User: The target is carbon monoxide dehydrogenase from a Deltaproteobacteria bacterium: MHFGGISLQFQKEVEILAPREKVWQFIWDVDRFIACVPGCKEAKTIEEGKRYSATMVEKVGPFKVEFPTTIEVLEREELTHIKAQASGADNKIGSRMKLDLDVNLREQGDKTILGFVAGVDILGKLAALGHGIIKRKADQVLDEFAQAVKTKLEGDR

The starting design is an antibody Fv: VH: QVQLQQSGPGLVKPSQTLSLTCGISGDSLTSLFVSWNWLRQSPSRGLEWLGRTALGIAASNDYAVSMKSRITINPDTSRNQFSLQLNSVTPEDTAVYYCARYQVDVGREGAFAFDVWGRGTLVTVSS VL: QSVLTQPPSASGTPGQRVTISCSGSSSNIGLNGVNWYQQVPGKPPKLLIYYNNKRPSGVSDRFSGSKSGTSASLAISGLQSEDEADYYCEAWDQDTDENVFGGGTKLTVL

Computed backbone of the complex, before any changes:
Amino acid sequence: MHFGGISLQFQKEVEILAPREKVWQFIWDVDRFIACVPGCKEAKTIEEGKRYSATMVEKVGPFKVEFPTTIEVLEREELTHIKAQASGADNKIGSRMKLDLDVNLREQGDKTILGFVAGVDILGKLAALGHGIIKRKADQVLDEFAQAVKTKLEGDR
Amino acid sequence: QVQLQQSGPGLVKPSQTLSLTCGISGDSLTSLFVSWNWLRQSPSRGLEWLGRTALGIAASNDYAVSMKSRITINPDTSRNQFSLQLNSVTPEDTAVYYCARYQVDVGREGAFAFDVWGRGTLVTVSS
Amino acid sequence: QSVLTQPPSASGTPGQRVTISCSGSSSNIGLNGVNWYQQVPGKPPKLLIYYNNKRPSGVSDRFSGSKSGTSASLAISGLQSEDEADYYCEAWDQDTDENVFGGGTKLTVL
């Protein structure tokens, strides 16, 4: 049985009509922030500001994939930058996922630009889906996440 | 070279259960990123997807909304086959029934398709 | 009444190019790849085009596909008498979690 690996990098910027301080505050309201990720379930704080867990449930076409995930905050630069790493495994098929994430905030007039730069590594049987399927799914998840964050922050005004 | 071998009776009385079986050779019912499907075709309804079973990543059975109350698809890993049971049939269930494999193509960009089909079984629901 | 809409028939003469349209919605063709199947009378459907424009091994390059928005098109160039068949489009619908088909197009080669 052959187990390959996939590495992908992607990025997204979101314009949010809210002050940077409010966006930053929302990011650290972790229950609300993580809940914006499609398929996120059972989000929990393990160590405030440092470590969190969640279960990510996604469909790739008609196929359901479930990843118990641990999220660790590696760097924090107030109001400007967060570096985090998420890792998870699918216990049933021996697949692992690692996500390296950089989140950036900058002000532009009366808006905040929320930027994501991410690197994803997938190992094991799940990698057999290939780059295209995984990239399309990752792009979809990121777009939905960004829209949900924007809606929450702009709706709270 | 994957082949699907269909079997089952071609005549069923109204209100009874339609039962068909699809045997798989050249592939496994448990193959990753593969689902095993039942479809049917009639002049009045054309080609309809009825449901699927998938065992590779996570076991699941999914059925067309219109069929959910009457349909069951059962995988049998020991015989490498899967079945269709459709309860309470009426003449509107008369059709050619197909089993088909739905899988990711090699070297693909998010591509899933029905790439292997059984030969079809005409099932007549006779009043 | 099929979820995807195809013309019920199409025709052409040998050597010509024919196109067959398929219209869907944002939850199926708009989000997902479109597949095309050829069905000769008395036989099961055969995969002809997958993911909008890709051909399986063994399918002639006279067959091509495209997608724009919520619509797709199958094109057959250099039409031959063997192309006389029914043609179906198909896509996965994200909202219903069902594979949905067009009503089929009967192609006649004149």

How does it sit on the target?

Expert: The structures and binding outcomes here are computed predictions, not measurements. Numbering is sequential along each chain. HC and LC mark the binder's heavy and light chains, and unmarked residues are the target's.

The target's Gly61–Pro62–Phe63 stretch is surrounded by LC Trp92 and HC Ser35, Arg52, Ala54, Ile57, Tyr102 and Phe112. HC Leu32 and HC Phe33 lie against the helix spanning Lys125 to Leu129. The HC Gly110 backbone hydrogen-bonds to Arg136, and LC Asp97 forms a salt bridge with Lys59, which also sits near the like-charged HC Arg52.

User: Would HC Phe33→Leu, Arg52→Gln and Ile57→Arg make binding worse or better?

Expert: Worse, by prediction, so the starting design remains the current lead. The variant cannot be placed reliably, leaving its contacts unknown. HC Ile57 normally touches Phe63, Val65 and Ile93, a nonpolar patch that may suit arginine poorly, though either other mutation could contribute.

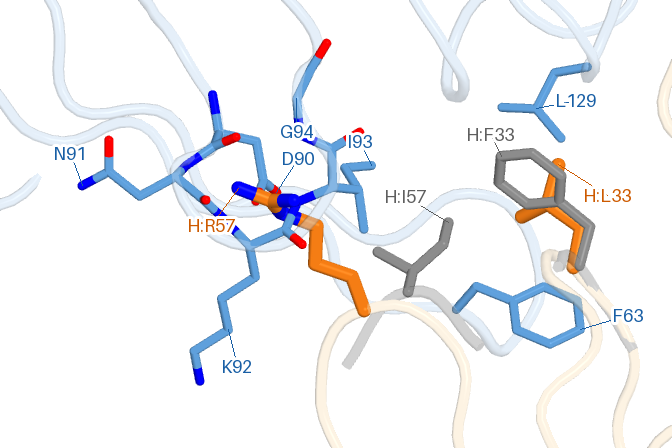
HC Ile57→Arg and Phe33→Leu overlaid on the earlier pose, with old side chains gray, new ones orange and target residues, including Phe63, Ile93 and Leu129, blue. Here and below, any dashes link polar atoms that lie close in one sampled model; the text follows the consensus of the predictions, so the two can differ.

User: How does HC Ala54→Ile fare against the current lead?

Expert: It fares far better in the prediction and is carried forward. In CDR-H2, alanine touches only Phe63, while isoleucine also reaches Pro62. HC Phe33 gains contact with Phe63 too. The larger nonpolar side chain probably fills spare room beside these rings.

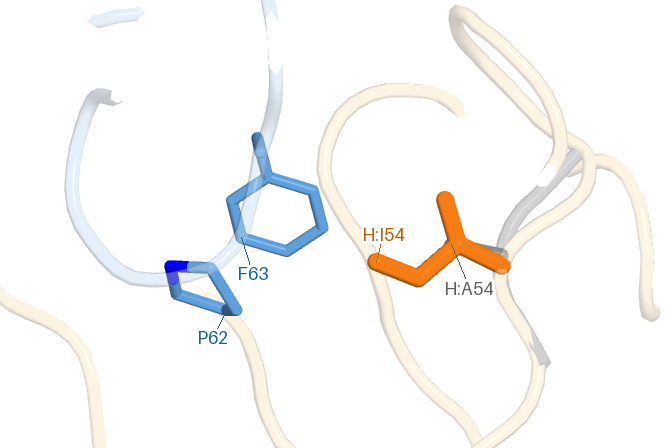
HC Ala54→Ile beside target Pro62 and Phe63.

User: Is a variant with HC Ala58→Tyr, HC Arg108→His and LC Pro56→Ala likely to gain or lose affinity?

Expert: Likely neither; predicted affinity holds, and the current lead stays. HC Ala58 only grazes Lys64, whereas tyrosine rests against Lys64 and Glu66 and hydrogen-bonds to Asp90 and the Glu66 backbone. However, HC Ile57 loses Phe63, perhaps offsetting that gain. The other mutated positions make no lasting target contact before or after.

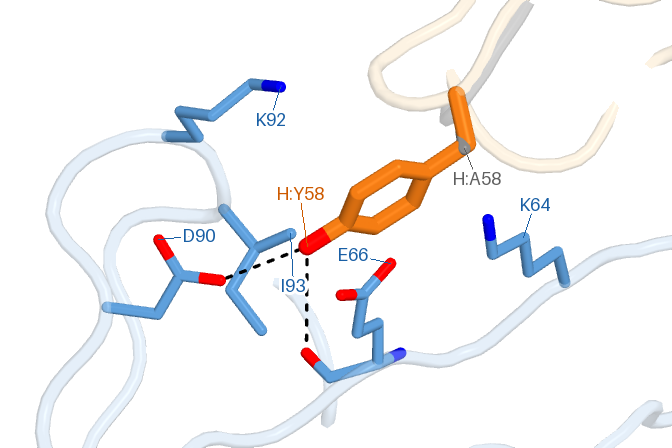
HC Ala58→Tyr with target Lys64, Glu66 and Asp90.

User: Are HC Arg52→Trp, HC Glu109→Thr and LC Trp92→Val likely to harm binding?

Expert: Yes, the predicted harm is large, and none is kept. No dependable pose emerges. In the current lead, HC Arg52 and LC Trp92 both touch Pro62, while HC Glu109 only skims the target. Reshaping the pocket around Pro62 may spoil the fit.

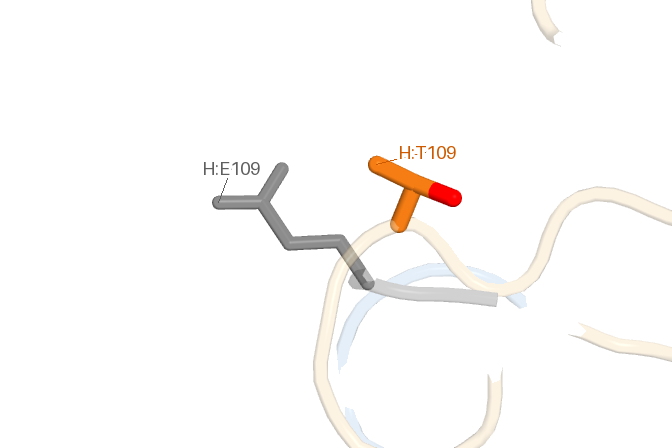
HC Glu109→Thr, with no target residue near enough to draw.

User: Does binding get worse or better with HC Gly110→Trp and LC Trp92→His?

Expert: Worse, as modelled, so both are dropped. The new CDR-H3 tryptophan meets Ile133 but lacks glycine's backbone hydrogen bond to Arg136. LC His92 still touches Gly61 and Pro62, with a smaller ring. Either the lost bond or the reduced surface could matter, even though HC Arg52 no longer sits close to Lys59.

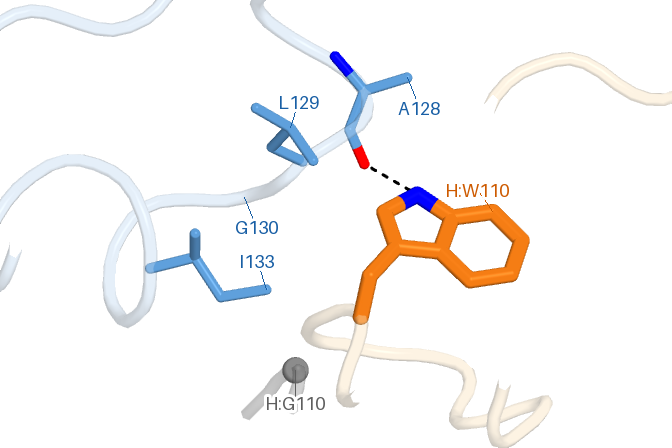
HC Gly110→Trp near target Leu129 and Ile133.

User: Would HC Glu109→Gly and Gly110→Glu make this binder worse or better?

Expert: Better, by prediction, and this becomes the current lead. HC position 109 touches the target only lightly either way. HC Glu110 keeps the backbone hydrogen bond to Arg136 and adds a salt bridge to it, while HC Tyr102 gains Phe63. Moving the negative charge along CDR-H3 may help, but the trial does not separate the mutations.

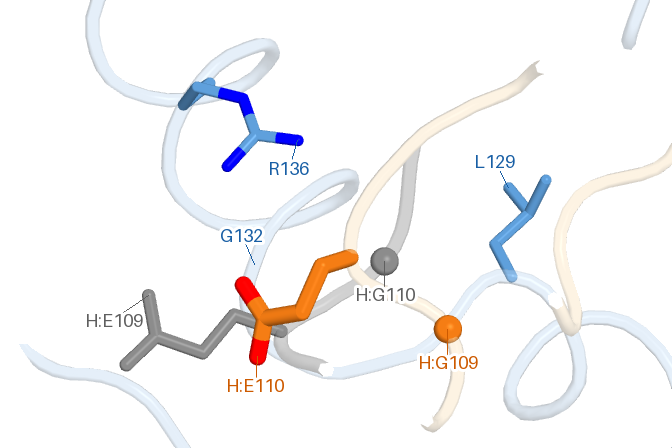
HC Glu109→Gly and Gly110→Glu near target Leu129, Gly132 and Arg136, with the old binder overlaid on the new pose.

User: How does a variant with HC Ser35→Ala, HC Ala111→Gly and LC Trp92→Tyr compare?

Expert: It is predicted to fare better, and all three are kept. LC Tyr92 preserves tryptophan's contacts with Gly61 and Pro62 and adds hydrogen bonds to Lys59 and the Gly61 backbone. HC Ala35 meets Phe63 as serine does, but is less polar. HC Gly111 still brushes Ile133 and gives up a faint contact with Arg136. Both the added bonds and the greasier surroundings for Phe63 are plausible contributors.

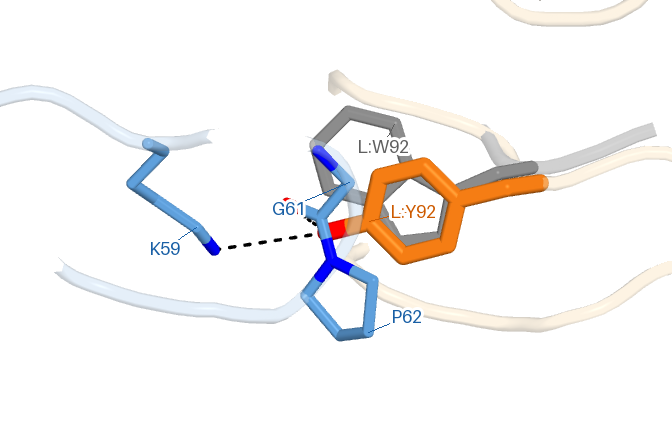
LC Trp92→Tyr with target Lys59, Gly61 and Pro62.

User: Assess whether HC Arg52→Met with Ala58→Asp is likely to gain or lose affinity.

Expert: It is expected to lose a great deal, so the current lead stands. HC Met52 retains arginine's contact with Pro62, but HC Asp58 loses alanine's contact with Lys64 and scarcely reaches Lys92. LC Tyr92 also loses its bond to Gly61. Aspartate may be unwelcome near the acidic Glu66 and Asp90, although the contacts hardly explain so large a drop.

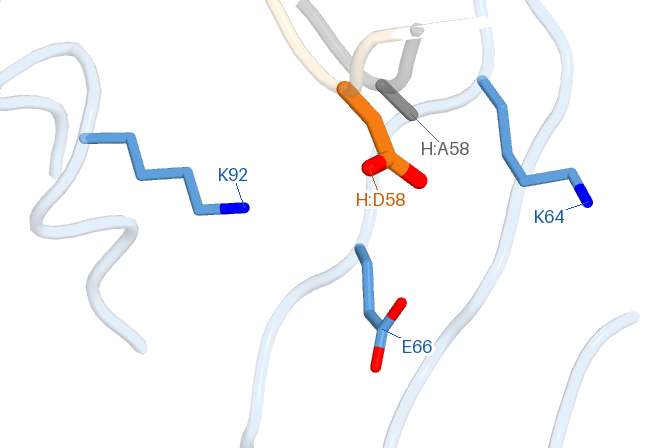
HC Ala58→Asp near target Lys64, Glu66 and Lys92.

User: Are HC Leu32→Asp, Ala58→Glu and Val104→Trp likely to be harmful?

Expert: Yes, very harmful to predicted binding, and they are discarded. HC Asp32 gains a salt bridge with Lys125 but loses leucine's contact with Ile93. HC Trp104 adds Ala128 to valine's contacts with Leu129 and Ile133. HC Glu58 keeps Lys64 but brings negative charge close to Asp90, and HC Ile57 loses Phe63. Repulsion and lost nonpolar contact may outweigh the additions.

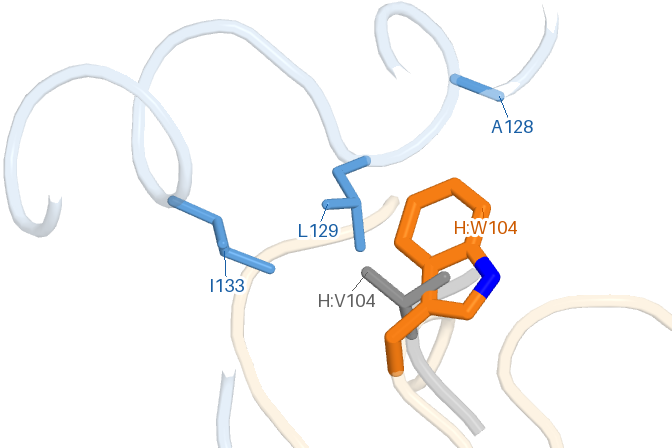
HC Val104→Trp with target Ala128, Leu129 and Ile133.

User: Does binding get worse or better with HC Leu32→Trp, Phe33→Ile and Ala35→Tyr?

Expert: Far worse, according to the prediction, so the current lead is unchanged. The original CDR-H1 residues together cover Phe63, Ile93, Lys125, Leu126 and Leu129. The variant has no trustworthy pose, so crowding by the added tryptophan and tyrosine is only a guess.

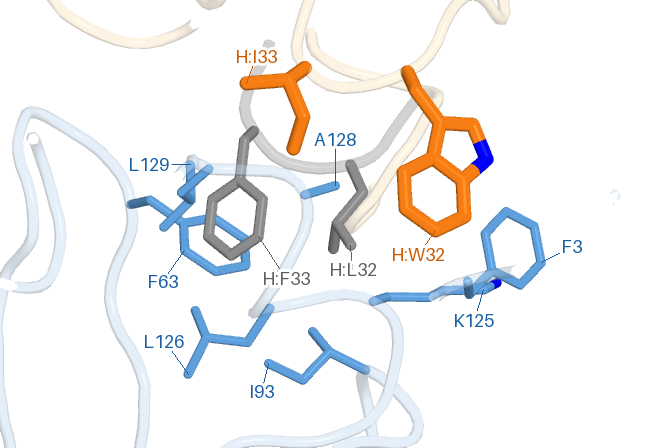
HC Phe33→Ile and Leu32→Trp with target Phe63, Ile93, Lys125 and Leu129.

User: Would HC Phe33→His, HC Phe112→Val and LC Tyr92→Trp weaken or strengthen binding?

Expert: Modelled binding is much weaker, and none is retained. The binder shifts on the target. HC His33 touches Ile93 in place of Phe63, Leu126 and Leu129. HC Val112 keeps Leu129 but loses Val60, Phe63 and Ile133. LC Trp92 reaches Ile133 but lacks tyrosine's hydrogen bonds, while HC Ile54 loses Pro62 and HC Ile57 loses Phe63. The smaller or more polar heavy-chain residues probably undermine the hydrophobic core.

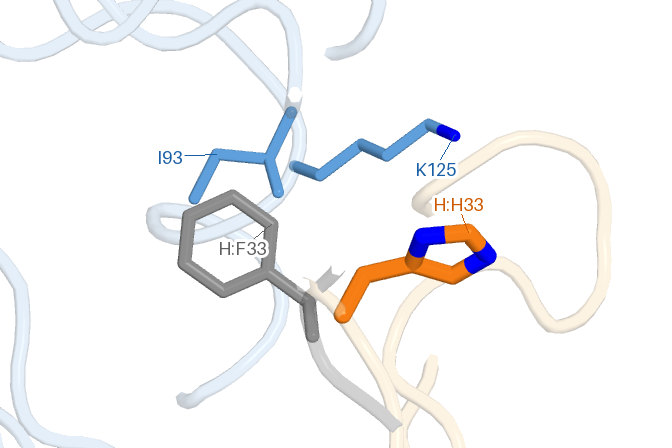
HC Phe33→His near target Ile93 and Lys125, with the old binder overlaid on the new pose.

User: How do HC Leu32→Phe, Phe33→Leu and Glu110→Ser fare against the current lead?

Expert: About equally in the prediction, so they are not adopted. HC Leu33 holds Phe63 and Leu129 but releases Leu126, which HC Phe32 picks up, possibly compensating. HC Ser110 loses the salt bridge to Arg136 yet keeps the backbone hydrogen bond, suggesting that the charge pair is dispensable here.

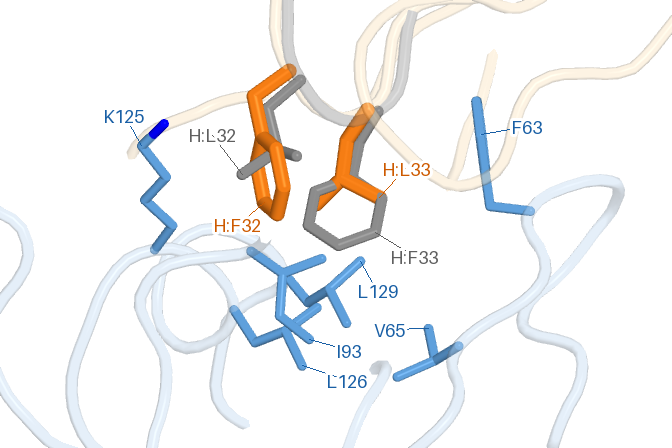
HC Phe33→Leu and Leu32→Phe with target Phe63, Lys125, Leu126 and Leu129.

User: Is HC Leu32→Val with Ala58→Tyr likely to gain or lose affinity?

Expert: Likely neither; computed affinity is about the same, and the current lead stays. HC Val32 keeps Lys125 and trades Ile93 for Phe3. HC Tyr58 extends beyond Lys64 to Val65, Glu66, Lys92 and Ile93, hydrogen-bonding to Asp90 and the Glu66 backbone. Again HC Ile57 loses Phe63, so these neighbours may compete for room.

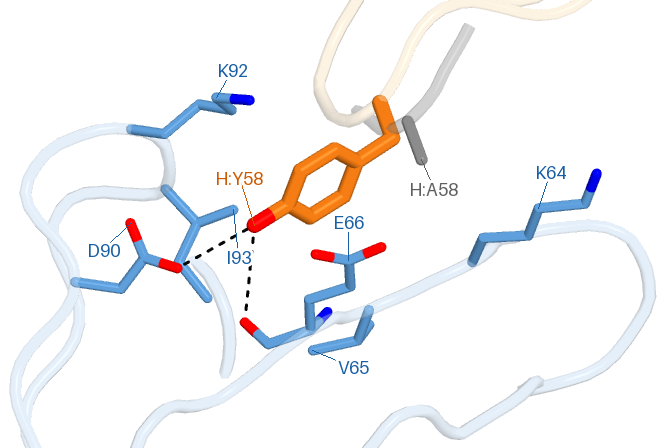
HC Ala58→Tyr among target Lys64, Glu66, Asp90 and Ile93.

User: Are HC Leu55→Val, Ile57→Gly and Ala58→Tyr likely to harm binding?

Expert: No, they are predicted to help, and all are carried forward. HC Gly57 gives up isoleucine's hold on Phe63, Val65 and Ile93, merely brushing Lys92 and Ile93. HC Tyr58 spreads from Lys64 across Val65, Glu66, Asp90, Lys92 and Ile93, with a hydrogen bond to Asp90. HC position 55 has no stable contact either way. LC Gln94 gains a hydrogen bond to the Gly61 backbone, while LC Tyr92 loses its bond to Lys59. Glycine may give the tyrosine room to settle, though its effect is not isolated.

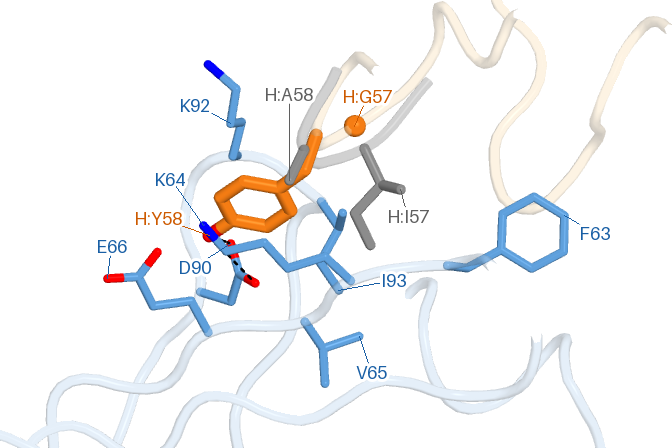
HC Ala58→Tyr and Ile57→Gly with target Phe63, Lys64, Val65, Asp90 and Ile93.

User: Does binding get worse or better with HC Phe112→Tyr and LC Asp97→Leu?

Expert: Worse, as predicted, so neither is kept. HC Tyr112 retains Val60, Phe63 and Ile133 but loses Leu129, and LC Leu97 forfeits the salt bridge to Lys59. HC Phe33 gains Lys125, but HC Tyr58 loses Ile93 and LC Gln94 loses its bond to Gly61. The missing charge pair or a hydroxyl in nonpolar surroundings could be responsible.

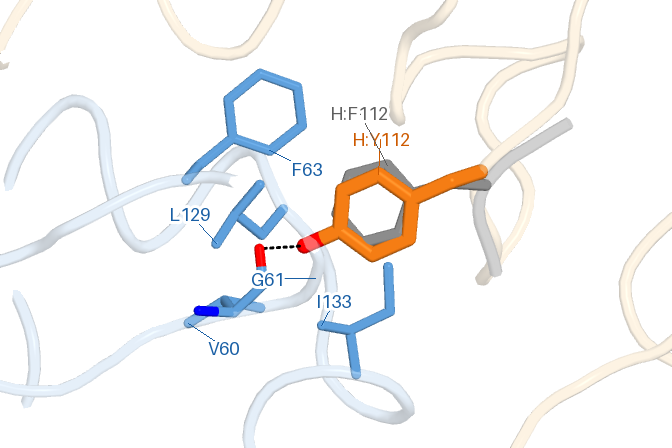
HC Phe112→Tyr with target Val60, Phe63, Leu129 and Ile133.

User: Which design is best overall?

Expert: The current lead, predicted to bind far better than the start. It carries HC Ser35→Ala, Ala54→Ile, Leu55→Val, Ile57→Gly, Ala58→Tyr, Glu109→Gly, Gly110→Glu and Ala111→Gly, plus LC Trp92→Tyr.

Its sequence is: VH: QVQLQQSGPGLVKPSQTLSLTCGISGDSLTSLFVAWNWLRQSPSRGLEWLGRTIVGGYASNDYAVSMKSRITINPDTSRNQFSLQLNSVTPEDTAVYYCARYQVDVGRGEGFAFDVWGRGTLVTVSS VL: QSVLTQPPSASGTPGQRVTISCSGSSSNIGLNGVNWYQQVPGKPPKLLIYYNNKRPSGVSDRFSGSKSGTSASLAISGLQSEDEADYYCEAYDQDTDENVFGGGTKLTVL

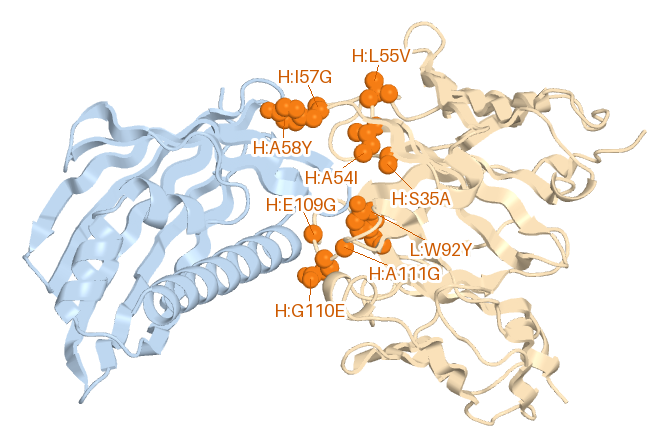
The final complex, with the target pale blue, the binder pale orange and side chains that differ from the start as orange spheres.

User: What does this target want from a binder?

Expert: The predictions favor a nonpolar enclosure for Pro62 and Phe63, built from HC Phe33, Ala35, Ile54, Tyr102 and Phe112, with LC Tyr92. HC Ile54 has the clearest support, since it is tested alone. HC Leu32 and HC Val104 extend the hydrophobic contact to Ile93, Leu129 and Ile133.

Around the edge, they favor LC Asp97 opposite Lys59, LC Gln94 bonding to Gly61, and hydrogen bonds to Arg136 from LC Tyr51 and the HC Glu110 backbone. That glutamate's salt bridge is absent from the final model. HC Tyr58 suits the patch around Asp90, but improves the design only alongside HC Gly57 and HC Val55.

They disfavor combinations that put an acid at HC 58, replace HC Arg52 or HC Phe112, or add bulky rings at HC 35 or 110, though none of these mutations is tested alone. Extra contacts at the edge seem to pay off only while the core around Phe63 stays well covered.